# Fitting a minibinder to an Acetobacter BRO-N domain protein

The site on this BRO-N domain-containing protein from Acetobacter poses a mixed chemical problem. Leucine, valine and aromatic side chains offer a nonpolar surface to bury, but charged residues lie right beside them. A binder has to cover the first group while leaving the second with water or a suitable partner.

The target sequence, possibly a single domain of the protein: MGFGPKELHRQNGEPWWVLADVCKVLEIGNAPMAAKGLDEDERGAISITDTIGRLQHMTAINERGLYSLVLTSRKPSAR

The starting minibinder, 94 residues long: SEEIIREFAKLGFAEFVEALLIIAKIMGAASVAPFLSEALREKIKVLKEEGGLESEENKRDIRKLKTYLRYVESGDYEAFIKALEEDLAEEAAQ

Predicted structure:
């Protein structure tokens, strides 16, 4: 698996990551369910231009969301 | 952030080490060094409180955590990552 989801810069200077990329690293198969487990201030919607110039609408998470997702993925009840 | 550090410290040793490794690789160990240091200190504290001196496994885990903490605090992030990776591989082989 490739290393590291890309950090996305927001206008307030806070780093964000694409949720699907983080889920891939964490081997989480259900990204929408993972997103529901996060507080609303830990996630957001972004638009990213892909390699052929098309806008893709994706979910992003901030630093707190990343910690929460990693924590939840490592708990004994997580599968 | 103190609350989430306490939650990380409640993880089992292997899960804790894996979590720190993932965070360090995604965000960069240098950029999250304060978080890593605080989480390591809290995990050591939790293991000592949970009867750390009554278990050879806990004593071994505490020694490993102290080694990781030394690397983070000295800024030797390459050694930090390598130690986590090696210890996780050792755990999986057992």
């Amino acid at each position: 698996m490739g290393f590291g989801p890309k950090e996305l810069h927001r206008q307030n200077g806070e780093p964000w990551w694409v949720l699907a990329d983080v889920c891939k690293v964490l081997e989480i198969g259900n990204a929408p369910m993972a997103a529901k487990g996060l507080d609303e201030d830990e996630r957001g919607a972004i638009s990213i231009t892909d390699t052929i110039g098309r806008l893709q609408h994706m979910t992003a998470i901030n630093e707190r969301g990343l910690y929460s997702l990693v924590l939840t993925s490592r708990k004994p009840s997580a599968r | 952030s103190e609350e989430i550090i306490r939650e990380f410290a409640k993880l089992g040793f292997a899960e804790f080490v894996e979590a720190l490794l993932i965070i360090a690789k995604i965000m960069g160990a240098a950029s999250v060094a304060p978080f890593l240091s605080e989480a390591l200190r809290e995990k050591i504290k939790v293991l000592k409180e949970e009867g750390g001196l009554e278990s050879e496994e806990n004593k071994r885990d505490i020694r490993k955590l102290k080694t990781y903490l030394r690397y983070v605090e000295s800024g030797d992030y390459e050694a930090f990552i390598k130690a986590l990776e090696e210890d996780l591989a050792e755990e999986a082989a057992q």

All structures and outcomes here are computed predictions, and none comes from an experiment. Each variant is made from the incumbent, the best design so far, and compared with it.

## 1. S31R

Binder S31, in helix 3, has no steady contact with the target. If S31R is tested, it should come out ahead of the starting design. The arginine forms a salt bridge with target E7 and rests against target P15. Its length and positive charge probably let it engage a carboxylate that serine cannot reach. S31R is carried forward.

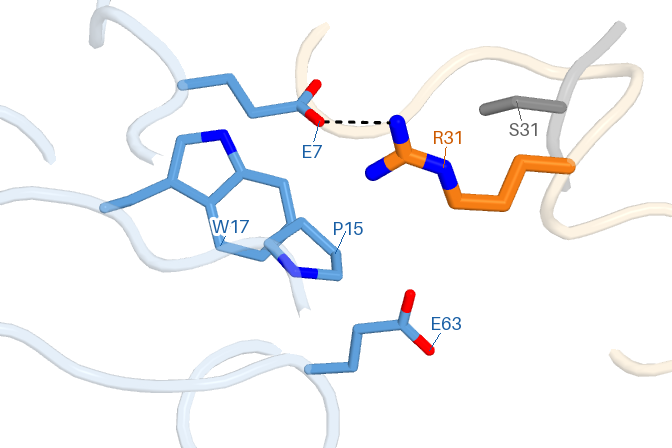
S31R near target E7, P15, W17 and E63, with the old side chain gray, the new one orange and target residues blue. In every panel, a dashed line is a polar contact in that particular model; the text goes by what most predictions agree on, which may be fewer bonds.

## 2. R31I

This substitution puts a branched hydrocarbon in place of the arginine touching target E7 and P15. Scoring R31I suggests poorer binding. Isoleucine finds no steady partner, and nearby binder I26 trades target F3 and W17 for V25, while binder E18 stops packing against target R74. The missing salt bridge is the likeliest cause, and R31 stays.

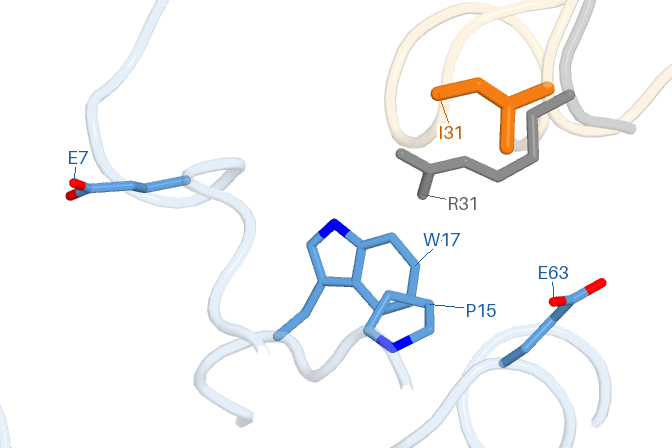
R31I beside target E7, P15, W17 and E63.

## 3. I4L

In the incumbent, I4 of helix 1 lies against target Y67 and L71. The I4L variant is predicted to bind about as tightly as the incumbent. Leucine keeps the Y67 contact and gives up L71, which suggests some freedom in the shape of this nonpolar side chain. I4 is retained.

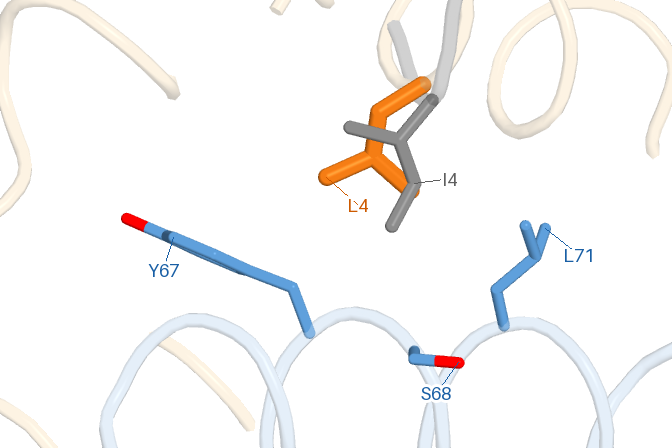
I4L with target Y67, S68 and L71.

## 4. F8Y/V17A/A19G/K45R

Binder F8, in helix 1, packs against target Y67 and L71, and A19 in helix 2 grazes target V70 and R74. Binder V17 (helix 2) and K45 (helix 3) make no steady target contact. Put to the test, this combination should finish ahead of the incumbent.

Y8 keeps the ring contacts and adds hydrogen bonds to the backbone of target Y67 and L71. G19 remains marginal, and A17 and R45 stay off the interface. Elsewhere, binder E15, R31 and V32 gain packing against target R74, W17 and Y67, respectively, while binder E18 loses packing against R74. The tyrosine hydroxyl is a plausible source of the gain, but no variant isolates it. All four substitutions enter the new incumbent.

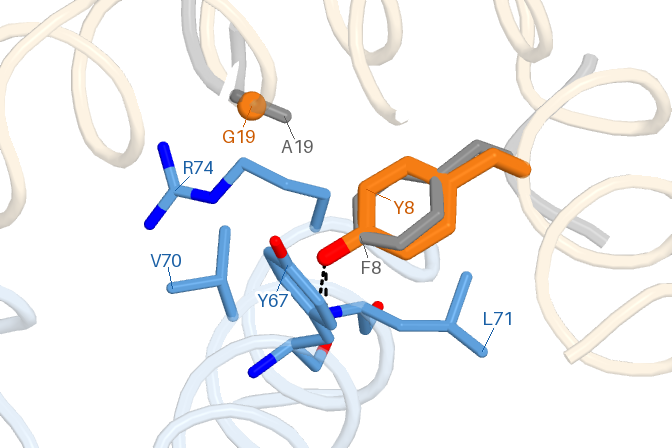
F8Y and A19G with target Y67, V70, L71 and R74.

## 5. Y8A

Binder Y8 both packs against target Y67 and L71 and hydrogen-bonds to their backbone. The calculation for Y8A points to weaker binding. Alanine touches only L71 and makes neither hydrogen bond. Binder I23 and F35 pick up contact with L71 as binder E7 and L11 lose it, and R31 loses target W17. This rearrangement apparently cannot replace the ring and its hydroxyl, so Y8 stays.

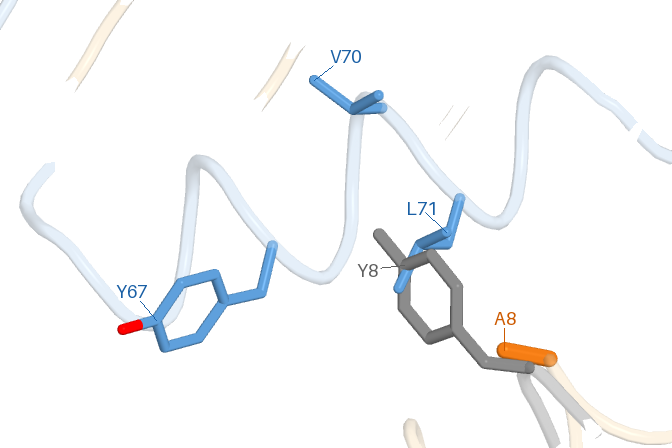
Y8A beside target Y67, V70 and L71.

## 6. G52D

Binder G52 sits in a loop, away from the target. The G52D variant is expected to bind about as well as the incumbent. Aspartate finds no target partner either, so its charge probably just faces water. The substitution is not adopted.

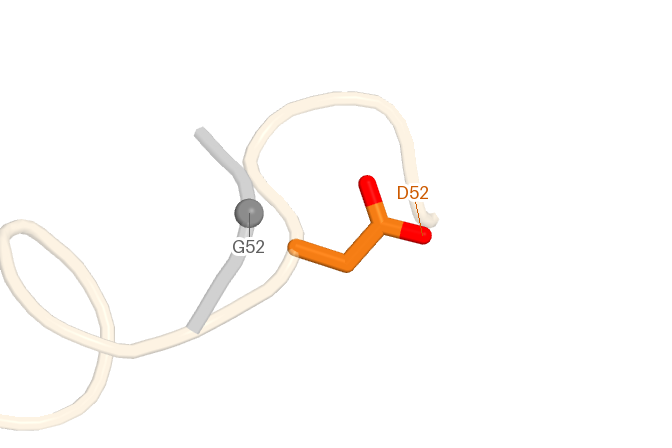
G52D, with no target residue close enough to draw.

## 7. Y8T

Threonine now replaces the tyrosine that holds target Y67 and L71 through packing and backbone hydrogen bonds. If Y8T is tested, it should fall far behind the incumbent. T8 touches only L71, and its hydroxyl presumably sits too close to the binder backbone to stand in for tyrosine's. The contacts change just as they do with alanine, so they do not explain the larger loss. Threonine's beta branching, which suits helices poorly, may contribute. Y8 is kept.

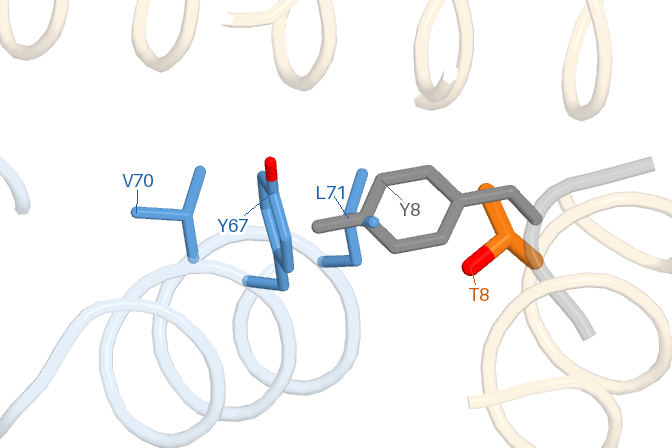
Y8T beside target Y67, V70 and L71.

## 8. Y8T/I22L/I23S/M27I

Binder Y8, the partner of target Y67 and L71, changes along with three residues of helix 2. Of these, I22 touches target L26, V70 and R74; I23 touches Y67 and V70; and M27 touches W17, E63, L66 and Y67. Scoring the set suggests much poorer binding, and it is dropped. The binder cannot be placed reliably, so its new contacts are unknown. Y8T is very costly alone, and a polar serine facing nonpolar surface may add to the damage.

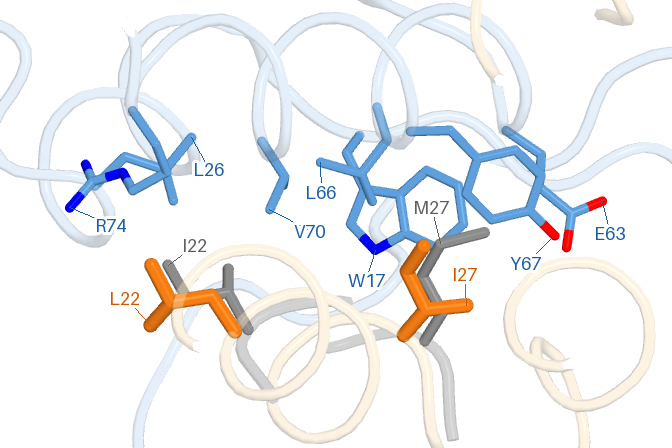
M27I and I22L with target W17, L26, E63, L66, Y67, V70 and R74.

## 9. P34G

Binder P34, in helix 3, has no lasting target contact. The P34G variant is modelled as binding about as tightly as the incumbent. Glycine adds no contact, while binder R31 and V32 lose their packing against target W17 and Y67, respectively. Those two contacts therefore seem to matter little. P34 remains.

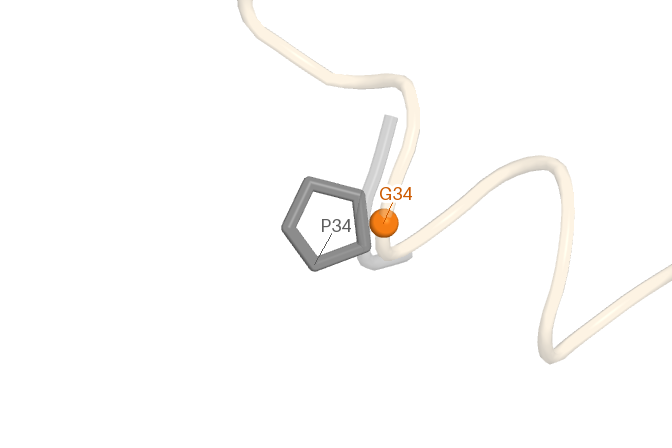
P34G, with no target residue near enough to show.

## 10. I62L

Binder I62 lies in helix 4, outside the interface. In a test, I62L should come out level with the incumbent. Leucine also makes no steady target contact and probably serves the fold much as its isomer does. The incumbent stands.

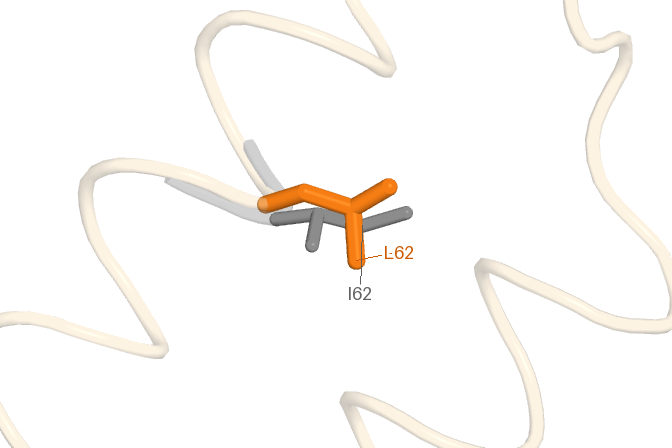
I62L, with no target residue within drawing range.

## 11. I23G

From helix 2, binder I23 presses against target Y67 and V70. Evaluating I23G gives a prediction of much weaker binding. Glycine loses both contacts, and a new one between binder Y8 and target V70 does not compensate. Removing the side chain likely leaves a gap over the nonpolar patch, and glycine may also loosen the helix. I23 stays.

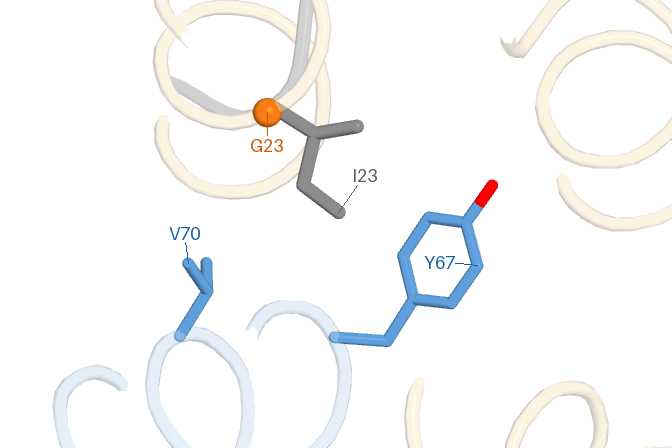
I23G opposite target Y67 and V70.

## 12. L11D/E18L/I23G/F35Y

Binder L11, in the loop after helix 1, touches target L71, R74 and K75. In helix 2, E18 forms a salt bridge with target R74 and I23 covers target Y67 and V70, while F35 in helix 3 also meets Y67. This variant is predicted to bind far less tightly than the incumbent and is set aside.

No trustworthy bound arrangement emerges. I23G could account for a large loss alone. Putting a carboxylate beside target L71 and removing the salt bridge may also hurt, but these effects cannot be separated.

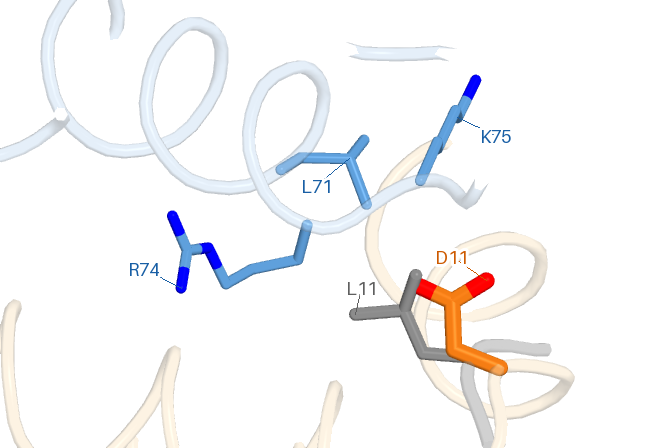
L11D with target L71, R74 and K75, shown with the variant laid onto the incumbent's pose.

## 13. G19A/I23L/R31S/I81L

Binder G19 only brushes target V70 and R74, I23 packs against target Y67 and V70, and I81 in helix 5 is off the interface. Binder R31 pairs with target E7 and lies against P15 and W17. If tested, the combination should trail the incumbent.

A19 stays marginal, L81 makes no steady contact, and L23 keeps both partners while adding target L66. S31 loses the arginine's contacts and merely skims target E63. That loss is the likeliest cause, given the single substitutions at position 31, and it leaves the effect of L23 unresolved. Nothing is carried forward.

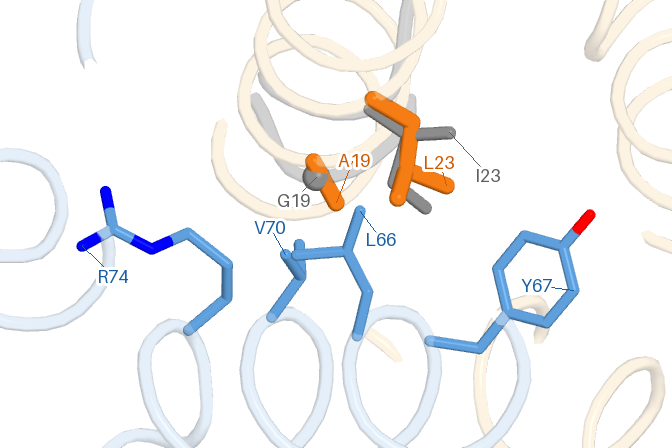
I23L and G19A with target L66, Y67, V70 and R74.

## 14. E7L/E15R/I22E/F35W

The binder's own E7, in helix 1, touches target L71 and forms a salt bridge with K75. In helix 2, E15 rests on target R74, and I22 on target L26, V70 and R74. Binder F35 meets target Y67. Scoring these substitutions suggests poorer binding, so the incumbent holds.

L7 keeps L71 but loses the salt bridge, and E22 retains only L26. R15 hydrogen-bonds to target S73 and the backbone of V70, while W35 still touches Y67. Contacts shift elsewhere too: binder L11 loses target R74 and K75, for example, and binder F13 gains target R79. The lost charge pair and packing may outweigh the new contacts, though no single substitution can be blamed.

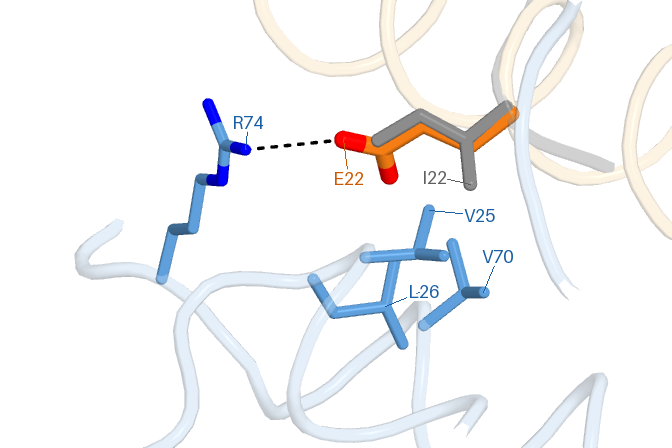
I22E with target V25, L26, V70 and R74.

## 15. A14K

Binder A14, in helix 2, has no steady partner on the target. The A14K variant has about the same predicted affinity as the incumbent. Even the long lysine gains no contact, probably because it points into solvent. A14 is retained.

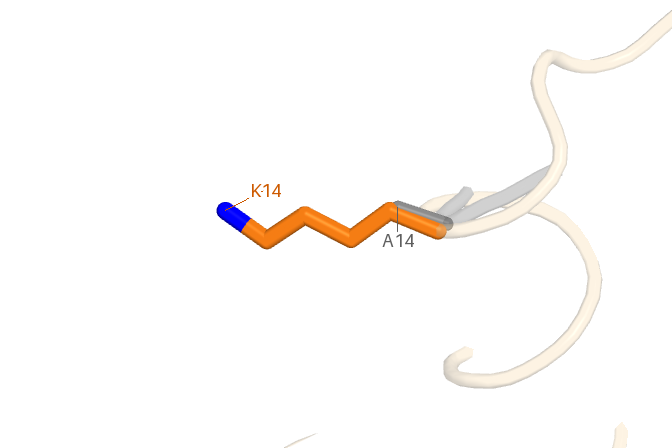
A14K, with no target residue close enough to appear.

## 16. I81V

Binder I81 sits in helix 5, clear of the target. If I81V is tested, it should finish about even with the incumbent. Valine is likewise out of contact, and the fold appears to tolerate the smaller side chain. The incumbent is unchanged.

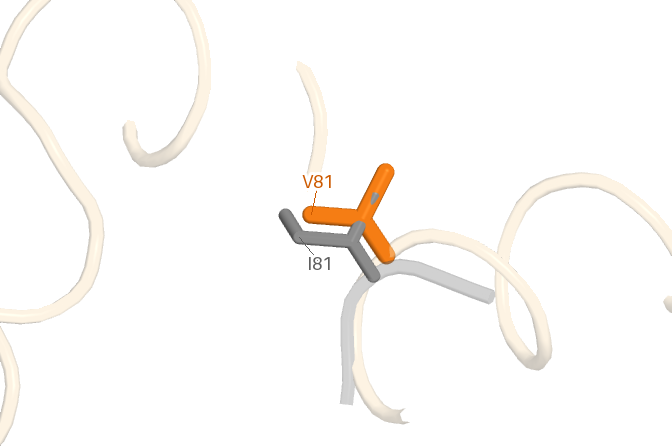
I81V, with no target residue near enough to draw.

## 17. E15K/E18L/I23V/R31E

Binder E15 packs against target R74, and E18 forms a salt bridge with it. Binder I23 covers target Y67 and V70, while R31 engages target E7, P15 and W17. The calculation suggests much poorer binding for this set, and it is not kept.

The complex is too uncertain for contacts to be read. Electrostatics offers a likely reason: E31 would face the negative target E7, K15 would lie near the positive R74, and L18 cannot form a salt bridge. Valine may also fill less space at position 23, but the individual costs are unknown.

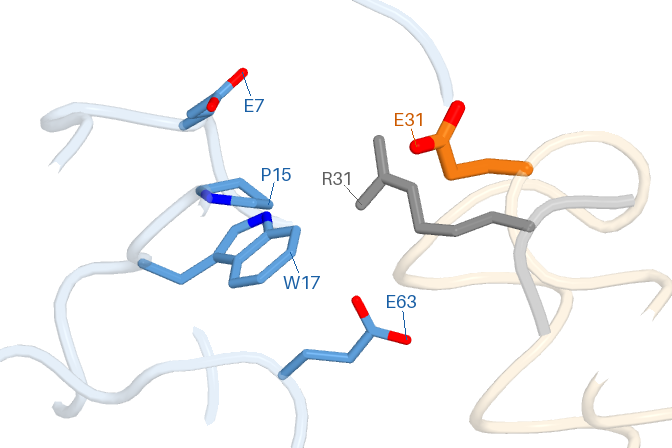
R31E with target E7, P15, W17 and E63.

## The resulting design

The best design overall is variant 4, which carries F8Y/V17A/A19G/S31R/K45R relative to the start. It is predicted to bind better than the starting design, and its interface is modelled with confidence.

Its sequence: SEEIIREYAKLGFAEFAEGLLIIAKIMGAARVAPFLSEALREKIRVLKEEGGLESEENKRDIRKLKTYLRYVESGDYEAFIKALEEDLAEEAAQ

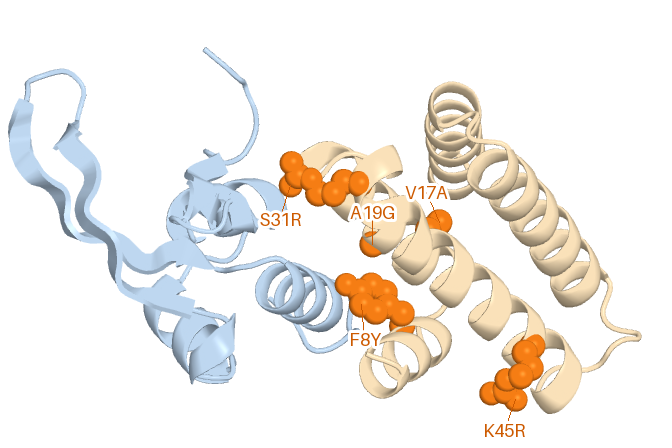
The whole final complex, with the target pale blue, the binder pale orange and side chains that differ from the start as orange spheres.

## What this target wants from a binder

The predictions favor nonpolar cover over target Y67, V70 and L71, with complementary charges at the edges. Three binder positions have direct support from single substitutions. Position 8 favors tyrosine, which combines ring packing with hydrogen bonds to the target backbone. Position 23 favors a substantial nonpolar side chain such as isoleucine against Y67 and V70. Position 31 favors arginine, long and positive enough to pair with target E7.

Other preferences rest on modelled contacts and combined substitutions, so they are less certain. Binder L11, I22, I26, M27 and F35 extend the nonpolar face, and binder E7 and E18 pair with target K75 and R74, respectively. Position 4 accepts either isoleucine or leucine, and the substitutions tried alone at positions 14, 34, 52, 62 and 81 make little predicted difference.

The predictions argue against small side chains at position 8, glycine at 23 and giving up the arginine at 31. More tentatively, they favor keeping charges off the nonpolar face and preserving the acidic residues opposite target R74 and K75.